Target, a MarR family transcriptional regulator from Rhodobacterales: MTKHDFKASLGFQLTRATTIVQHAVDTALAPYDLTRISWIVLSAIRFDGKTSVTEVAKYVGMERTAVSRIISRLEQQHVLARGKCPSDGRASQLQVTDKGETLCQTVPEVIQSAMSPLLMDLSPNQVRELGQVLDRIQPGQTPSWPK

Starting design, a 94-residue minibinder: SSSELDLELNSKEDKIGYYTAMSAVEEFAASGEDNEAVLDNARFDLSFIKKISPSIYNKVIEFFESKGVSEESLFDDKFLVKALRALLEALDSQ

Predicted structure:
């Protein structure tokens, strides 16, 4: 066991960087009536071929009921719709609407523009190396708590 | 009376505050109620909302107080969980 608390210091730095990035992304998405997670959900449907609540939840690693709420909100916003399957009147598929398609074509650049000022003092090589280092951080064994 | 949270989005800052609050409760719902990292992020989100939109922040805090959670108690995970659960329900009903 080390005598210094470098993990707490690294943990503080990662938490600080995460909150800075997340708030910049929320700021950039708010004019489009999107949250960080609703953008991830829309992206899974538009770019990764997911067409049901269950598929999206599994793909993004989130609780199914939480994903269902987000999809319902995106439907209320007319960003998503349910398509009908003529051969199976029960198997509706999530589809991106024209409004949702416009968002999917617009938002990636909006996010990139929000990120640029945050990364301004980093070279492209430093950003790439940071990503590589972060990818090497692995989950350890964690104790289960009683249920 | 209204236990509902009635947020008027009168400015860009209010809109940012609103969607940051939604992000916080969505992450809370997505990760399970016991996730310490998500609860800490929610505290950072509330601090950010306070800074960017005091109007939205004050309405959120008043709503928490109407549910028996004081602003001072939000350092306690049990009270924060109660607050976030109530907020999630309020925002879903809109």
């Amino acid at each position: 066991m080390t005598k210094h608390d470098f993990k707490a210091s690294l943990g503080f730095q990662l938490t600080r960087a995460t909150t800075i990035v997340q708030h910049a992304v929320d700021t950039a998405l708010a004019p489009y009536d999107l949250t960080r997670i609703s953008w991830i959900v829309l992206s899974a449907i538009r770019f990764d071929g997911k067409t049901s609540v269950t598929e999206v939840a599994k793909y993004v690693g989130m609780e199914r009921t939480a994903v269902s709420r987000i999809i319902s909100r995106l439907e209320q916003q007319h960003v998503l719709a349910r398509g009908k399957c003529p051969s199976d009147g029960r198997a509706s598929q999530l589809q991106v609407t024209d409004k949702g398609e416009t968002l999917c074509q617009t938002v990636p650049e909006v996010i990139q523009s929000a990120m640029s000022p945050l990364l301004m003092d980093l070279s492209p090589n430093q950003v790439r190396e940071l990503g590589q280092v972060l990818d090497r951080i692995q989950p350890g064994q964690t104790p289960s708590w009683p249920k | 009376s209204s236990s509902e949270l009635d947020l008027e989005l009168n400015s860009k800052e209010d809109k940012i505050g609103y969607y940051t609050a939604m992000s916080a409760v969505e992450e809370f719902a997505a990760s399970g109620e016991d996730n310490e990292a998500v609860l800490d992020n929610a505290r950072f989100d509330l601090s950010f909302i306070k800074k960017i939109s005091p109007s939205i922040y004050n309405k959120v805090i008043e709503f928490f107080e109407s549910k028996g959670v004081s602003e001072e108690s939000l350092f306690d995970d049990k009270f924060l969980v109660k607050a976030l659960r109530a907020l999630l329900e309020a925002l879903d009903s809109q």

The site spans the target's helical residues from Thr19 to Ala30, a loop carrying Asp33, Leu34 and Thr35, then Arg36, Ile37, Met62 and a helix bearing Arg69, Ile70 and Arg73. The binder meets it mainly with helix 1, supported by helices 2 and 4. Every structure here is a computed model, and every binding outcome a prediction drawn from one. Each trial alters the best design so far, called the template.

## Trial 1: positions 30 and 92

What do p.Ala30Ser and p.Asp92Tyr do, when Ala30 touches target Met62 and shares a backbone hydrogen bond with Glu63, and Asp92 forms a salt bridge with target Arg69?

They are predicted to be neutral, so the template stays. Ser30 and Tyr92 keep touching Met62 and Arg69, but the hydrogen bond and salt bridge go, suggesting that neither is essential.

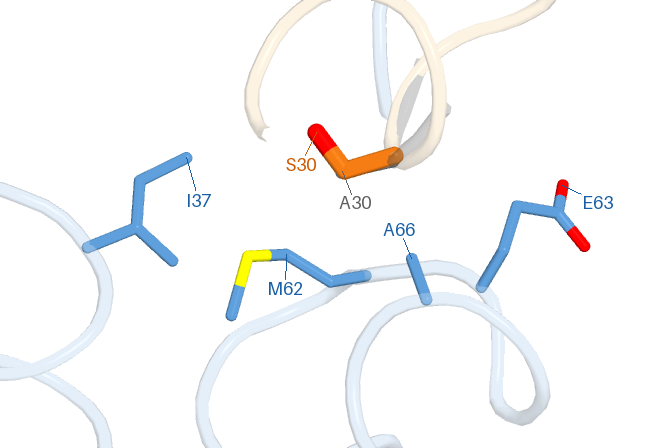
p.Ala30Ser beside target Met62 and Glu63, with the old side chain gray, the new one orange and target residues blue. Only one of the repeated predictions is pictured each time, with dashes for its possible hydrogen bonds; some don't hold up in repeat predictions, and the text doesn't count them.

## Trial 2: positions 27 and 30

Glu27 pairs with target Arg36 and touches Ile37, while Ala30 meets target Met62 and Glu63. What follows from p.Glu27Ala and p.Ala30Glu?

The combination is predicted to be very harmful. No reliable binding arrangement emerges. Glu30 might crowd the site or repel target Glu63, but the swaps cannot be judged separately.

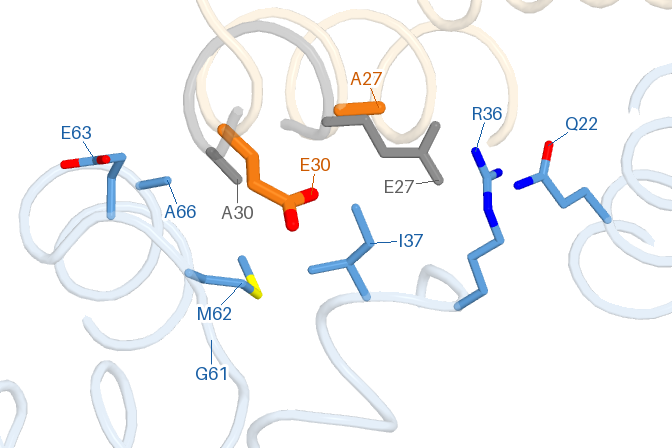
p.Glu27Ala and p.Ala30Glu near target Arg36, Ile37, Met62 and Glu63.

## Trial 3: positions 27 and 91

How about p.Glu27Met, again at the partner of target Arg36 and Ile37, with p.Leu91Phe, where leucine has no lasting target contact?

This pair is predicted to be harmless, and the template is unchanged. Met27 retains Ile37, Phe91 finds no regular partner, and binder Met22 gains target Thr35. The Arg36 salt bridge appears dispensable, perhaps because nonpolar contact compensates.

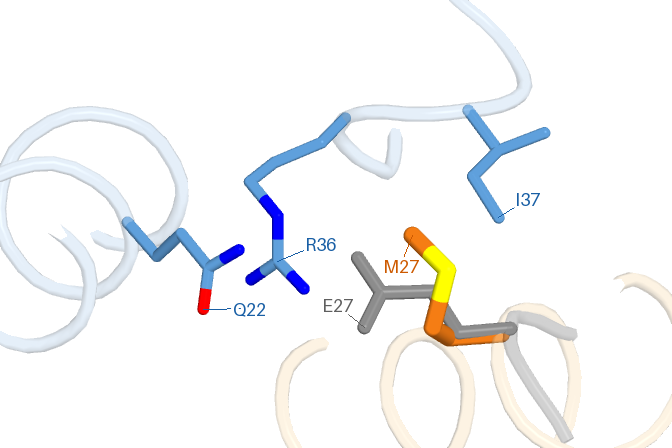
p.Glu27Met beside target Arg36 and Ile37.

## Trial 4: positions 48 and 88

Phe48 rests against target His23, and Leu88 grazes target Arg69. Where do p.Phe48Val and p.Leu88Thr lead?

Together they are predicted to be deleterious. Val48 still touches His23, while Thr88 loses Arg69. Contacts shift elsewhere: binder Asn41 gains a hydrogen bond to target Thr19, but binder Asp45 loses its bond to His23. Removing the aromatic ring may reseat helix 2.

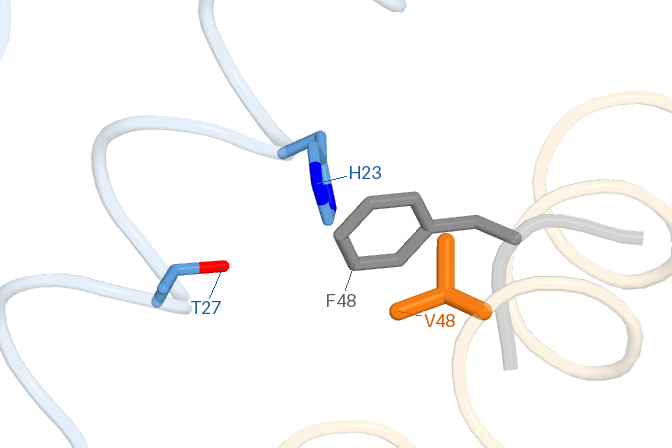
p.Phe48Val beside target His23 and Thr27.

## Trial 5: positions 22 and 48

What happens with p.Met22Arg and p.Phe48Tyr, whose original residues lie against target Arg73 and His23, respectively?

The change is predicted to be neutral and is not kept. Tyr48 preserves the His23 contact and hydrogen-bonds to target Thr27, while Arg22 puts positive charge beside Arg73. A gain and a penalty may cancel, or both may be small.

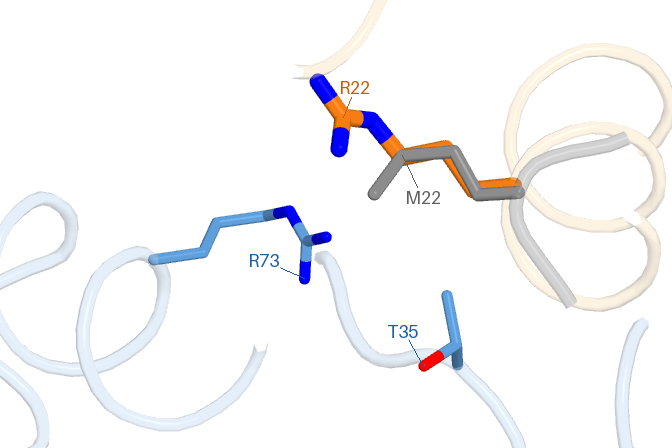
p.Met22Arg beside target Thr35 and Arg73.

## Trial 6: positions 34 and 88

Asp34, in a binder loop, has no persistent target partner, and Leu88 only brushes target Arg69. How do p.Asp34Asn and p.Leu88Ala fare?

They are predicted to be harmless, leaving the template in place. Neither new residue holds a contact. Leucine thus seems unnecessary at 88, which points tentatively to p.Phe48Val as the difficulty in trial 4.

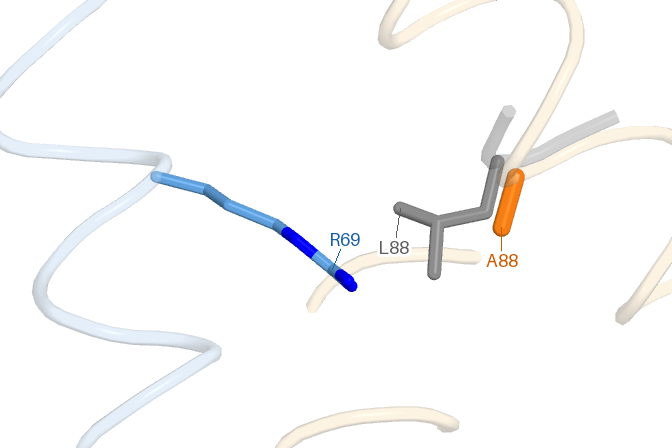
p.Leu88Ala near target Arg69.

## Trial 7: positions 26 and 41

Glu26 hydrogen-bonds to target Thr35 and touches Ile70, while Asn41 skims target Thr19 and Gln22. What comes of p.Glu26Asp and p.Asn41Gln?

These swaps are predicted to be beneficial, and both enter the template. Binder Asp26 keeps the old contacts, adds target Ile37, and forms salt bridges with Arg69 and Arg73. Gln41 hydrogen-bonds to Thr19 and Gln22, although binder Ala30 loses its backbone bond. The shorter acid probably fits the arginines better and the longer amide reaches farther; either could explain the gain.

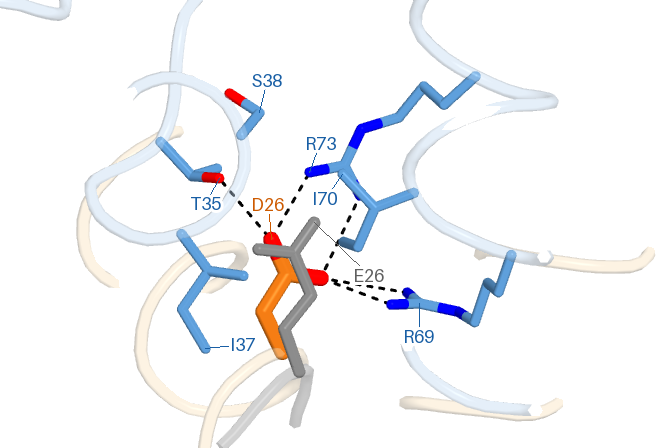
p.Glu26Asp among target Thr35, Ile37, Arg69, Ile70 and Arg73.

## Trial 8: positions 19 and 88

What of p.Tyr19Met and p.Leu88Gln, given that Tyr19 touches target Ala30 and hydrogen-bonds to Asp33, and Leu88 now leans on target Arg69?

The pair is predicted to be helpful and is carried forward. Met19 gives up the hydrogen bond but contacts Ala30, Asp33 and Leu34. Gln88 only brushes Arg69, which binder Ala29 now meets. Flexible methionine may follow the target loop more closely, though its contribution is not isolated.

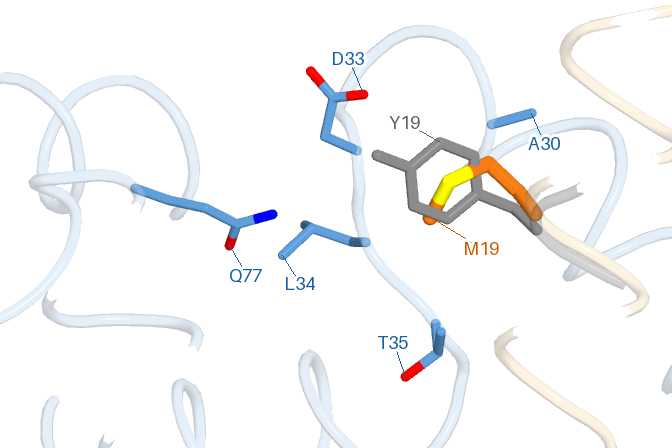
p.Tyr19Met beside target Ala30, Asp33 and Leu34.

## Trial 9: positions 19 and 26

Met19 lies along target Ala30, Asp33 and Leu34, and binder Asp26 engages target Thr35, Ile37, Ile70, Arg69 and Arg73. What do p.Met19Tyr and p.Asp26Val bring?

They are predicted to be strongly deleterious. The binder sits differently, with neither new residue in stable contact. Tyrosine was accommodated at 19 earlier, so suspicion falls on valine, which can form neither salt bridges nor side-chain hydrogen bonds.

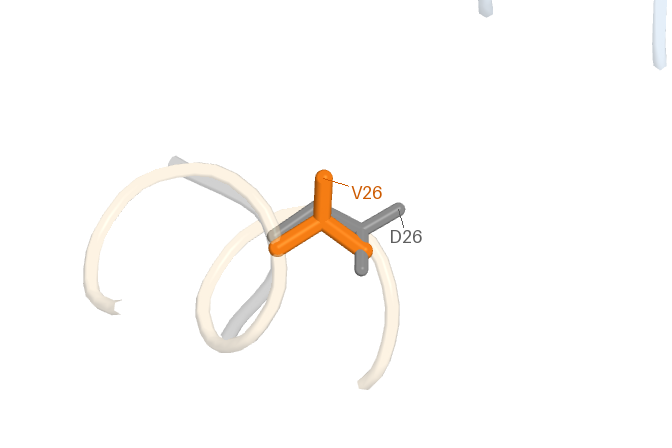
p.Asp26Val, with the template overlaid on the variant and no target residue drawn.

## Trial 10: positions 25 and 30

What results from p.Val25Tyr and p.Ala30Tyr, where Val25 grazes target Arg69 and Ala30 touches target Met62?

This change is predicted to be severely harmful. The binder relocates, bringing Tyr30 to target His23 and leaving Tyr25 without a regular partner. One or both rings may be too bulky for the original arrangement.

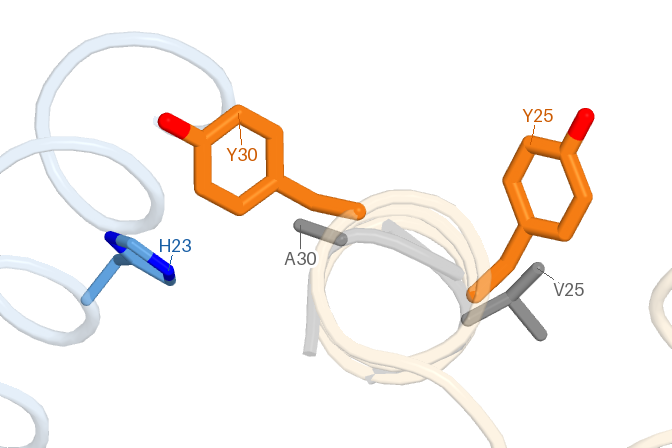
p.Val25Tyr and p.Ala30Tyr with target His23, the template overlaid on the variant.

## Trial 11: positions 15 and 16

Lys15 touches target Ala30 and pairs with Asp33, while Ile16 sits against target Thr27. What is the effect of p.Lys15Arg and p.Ile16Lys?

The swaps are predicted to be highly deleterious, and the complex cannot be modelled with confidence. Arginine preserves the charge at 15, so the likelier problem is lysine replacing a nonpolar contact at 16.

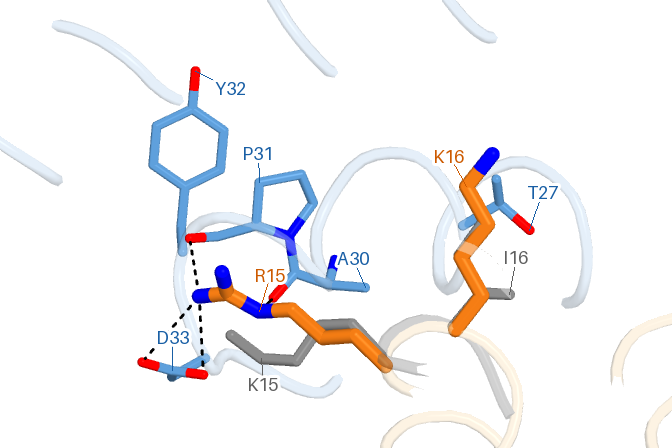
p.Lys15Arg and p.Ile16Lys near target Thr27, Ala30 and Asp33.

## Trial 12: positions 19 and 92

How does the binder respond to p.Met19Gly and p.Asp92Lys, when Met19 covers target Ala30, Asp33 and Leu34, and Asp92 pairs with target Arg69?

The result is predicted to be very harmful. The binder moves, and neither position keeps a dependable contact. Glycine removes the side chain and may loosen helix 1, while lysine could repel Arg69.

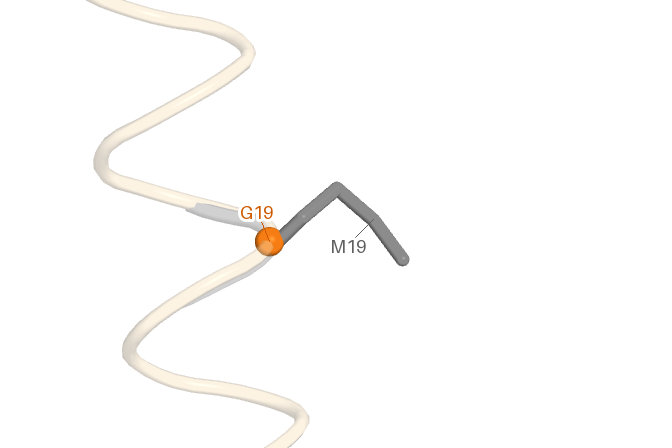
p.Met19Gly, with the template overlaid on the variant and no target residue drawn.

## Trial 13: positions 20 and 22

Thr20 lightly touches target Asp26, and Met22 rests on target Arg73. What changes with p.Thr20Phe and p.Met22Gln?

This combination is predicted to be strongly deleterious. Phe20 meets target His23, Asp26 and Thr27, and Gln22 touches Thr35 and Arg73. However, binder Ile16 loses Thr27, and binder Asp26 loses its Arg69 salt bridge. The ring may wedge helix 1 out of position, making its added contacts costly.

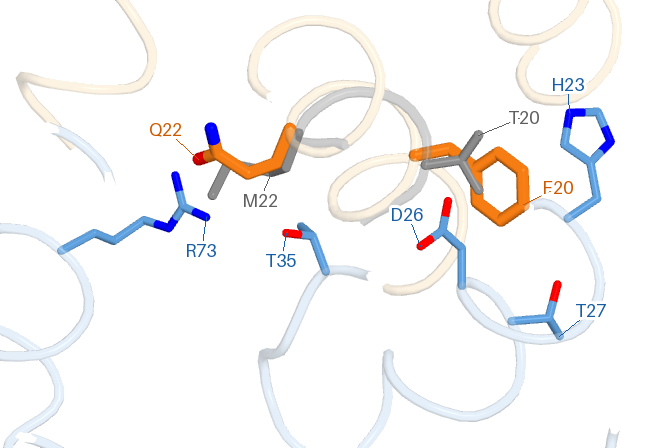
p.Thr20Phe and p.Met22Gln among target His23, Asp26, Thr27, Thr35 and Arg73.

## Trial 14: positions 27 and 44

Glu27 engages target Arg36 and Ile37, and Phe44 touches target Thr19. Where do p.Glu27Asp and p.Phe44Asp take the design?

They are predicted to be beneficial, and the template takes both. Asp27 keeps the Arg36 salt bridge but leaves Ile37, while Asp44 still touches Thr19. The contacts do not explain the improvement.

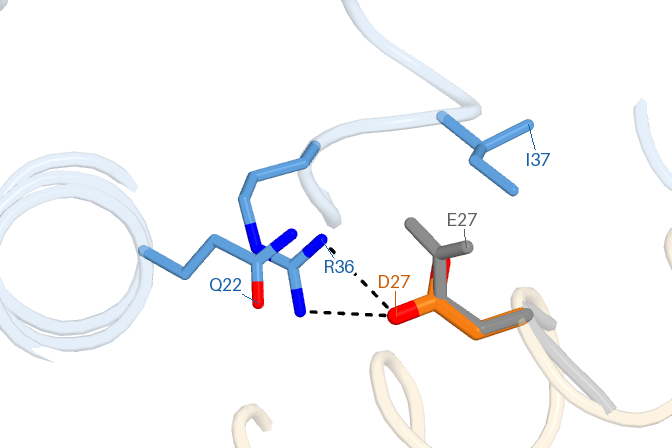
p.Glu27Asp near target Gln22, Arg36 and Ile37.

## Trial 15: positions 20 and 23

What follows p.Thr20Gln and p.Ser23Leu, given that Thr20 skims target Asp26, while Ser23 hydrogen-bonds to target Asp26 and Arg36 and touches Thr35?

Jointly they are predicted to be severely harmful. No trustworthy placement is found. Leucine lacks serine's hydroxyl, and either larger residue could crowd this polar patch.

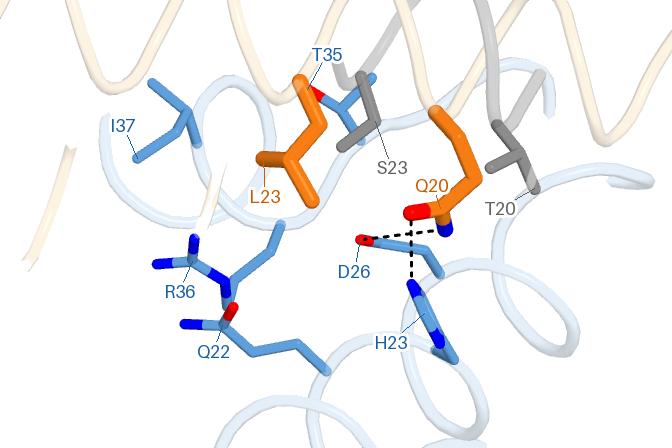
p.Thr20Gln and p.Ser23Leu near target Asp26, Thr35 and Arg36.

## Trial 16: positions 25 and 44

Val25 brushes target Arg69, and Asp44 touches target Thr19. How do p.Val25Trp and p.Asp44Arg turn out?

The pair is predicted to be highly deleterious. Trp25 only grazes target Arg73, and Arg44 hydrogen-bonds to Thr19. Meanwhile, binder Asp26 and Ala29 lose their interactions with Arg69, and Ser23 its bond to Arg36. Tryptophan may displace helix 1, although the charge reversal could also matter.

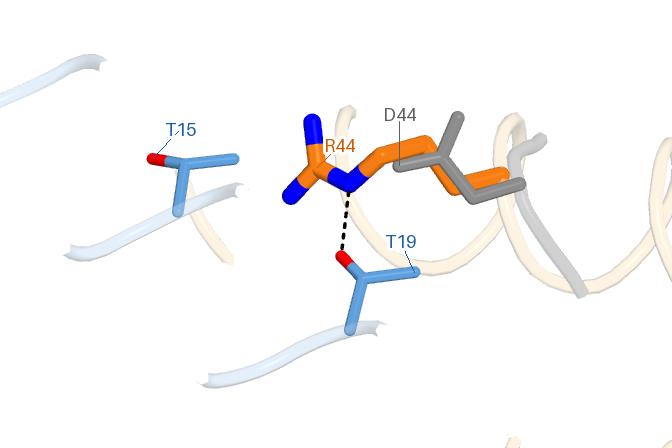
p.Asp44Arg beside target Thr15 and Thr19.

## What the predictions favor

The best design overall, from trial 14, is: SSSELDLELNSKEDKIGYMTAMSAVDDFAASGEDNEAVLDQARDDLSFIKKISPSIYNKVIEFFESKGVSEESLFDDKFLVKALRALQEALDSQ

It carries p.Tyr19Met, p.Glu26Asp, p.Glu27Asp, p.Asn41Gln, p.Phe44Asp and p.Leu88Gln. Its complex is confidently modelled, and it is predicted to be far better than the start.

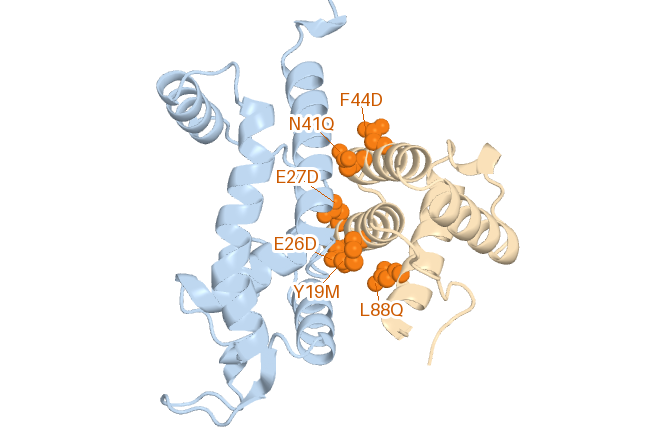
The final complex, with the target pale blue, the binder pale orange and side chains that differ from the start as orange spheres.

Since swaps came in pairs, individual preferences remain inferences. The predictions favor a closely seated helix 1, with aspartate at 26 facing target Thr35, Arg69 and Arg73, and serine at 23 between target Asp26 and Arg36. Methionine at 19 suits the target loop, while Lys15 and Ile16 meet target Asp33 and Thr27. Acids at 27 and 92 complement target Arg36 and Arg69, though each can give way to an uncharged residue.

On helix 2, the models favor glutamine at 41 for target Thr19 and Gln22 and an aromatic ring at 48 for His23, and they accept aspartate at 44. They argue against bulk at binder positions 20, 23, 25 and 30, valine at 26, glycine at 19, and positive charge at 16 or 92.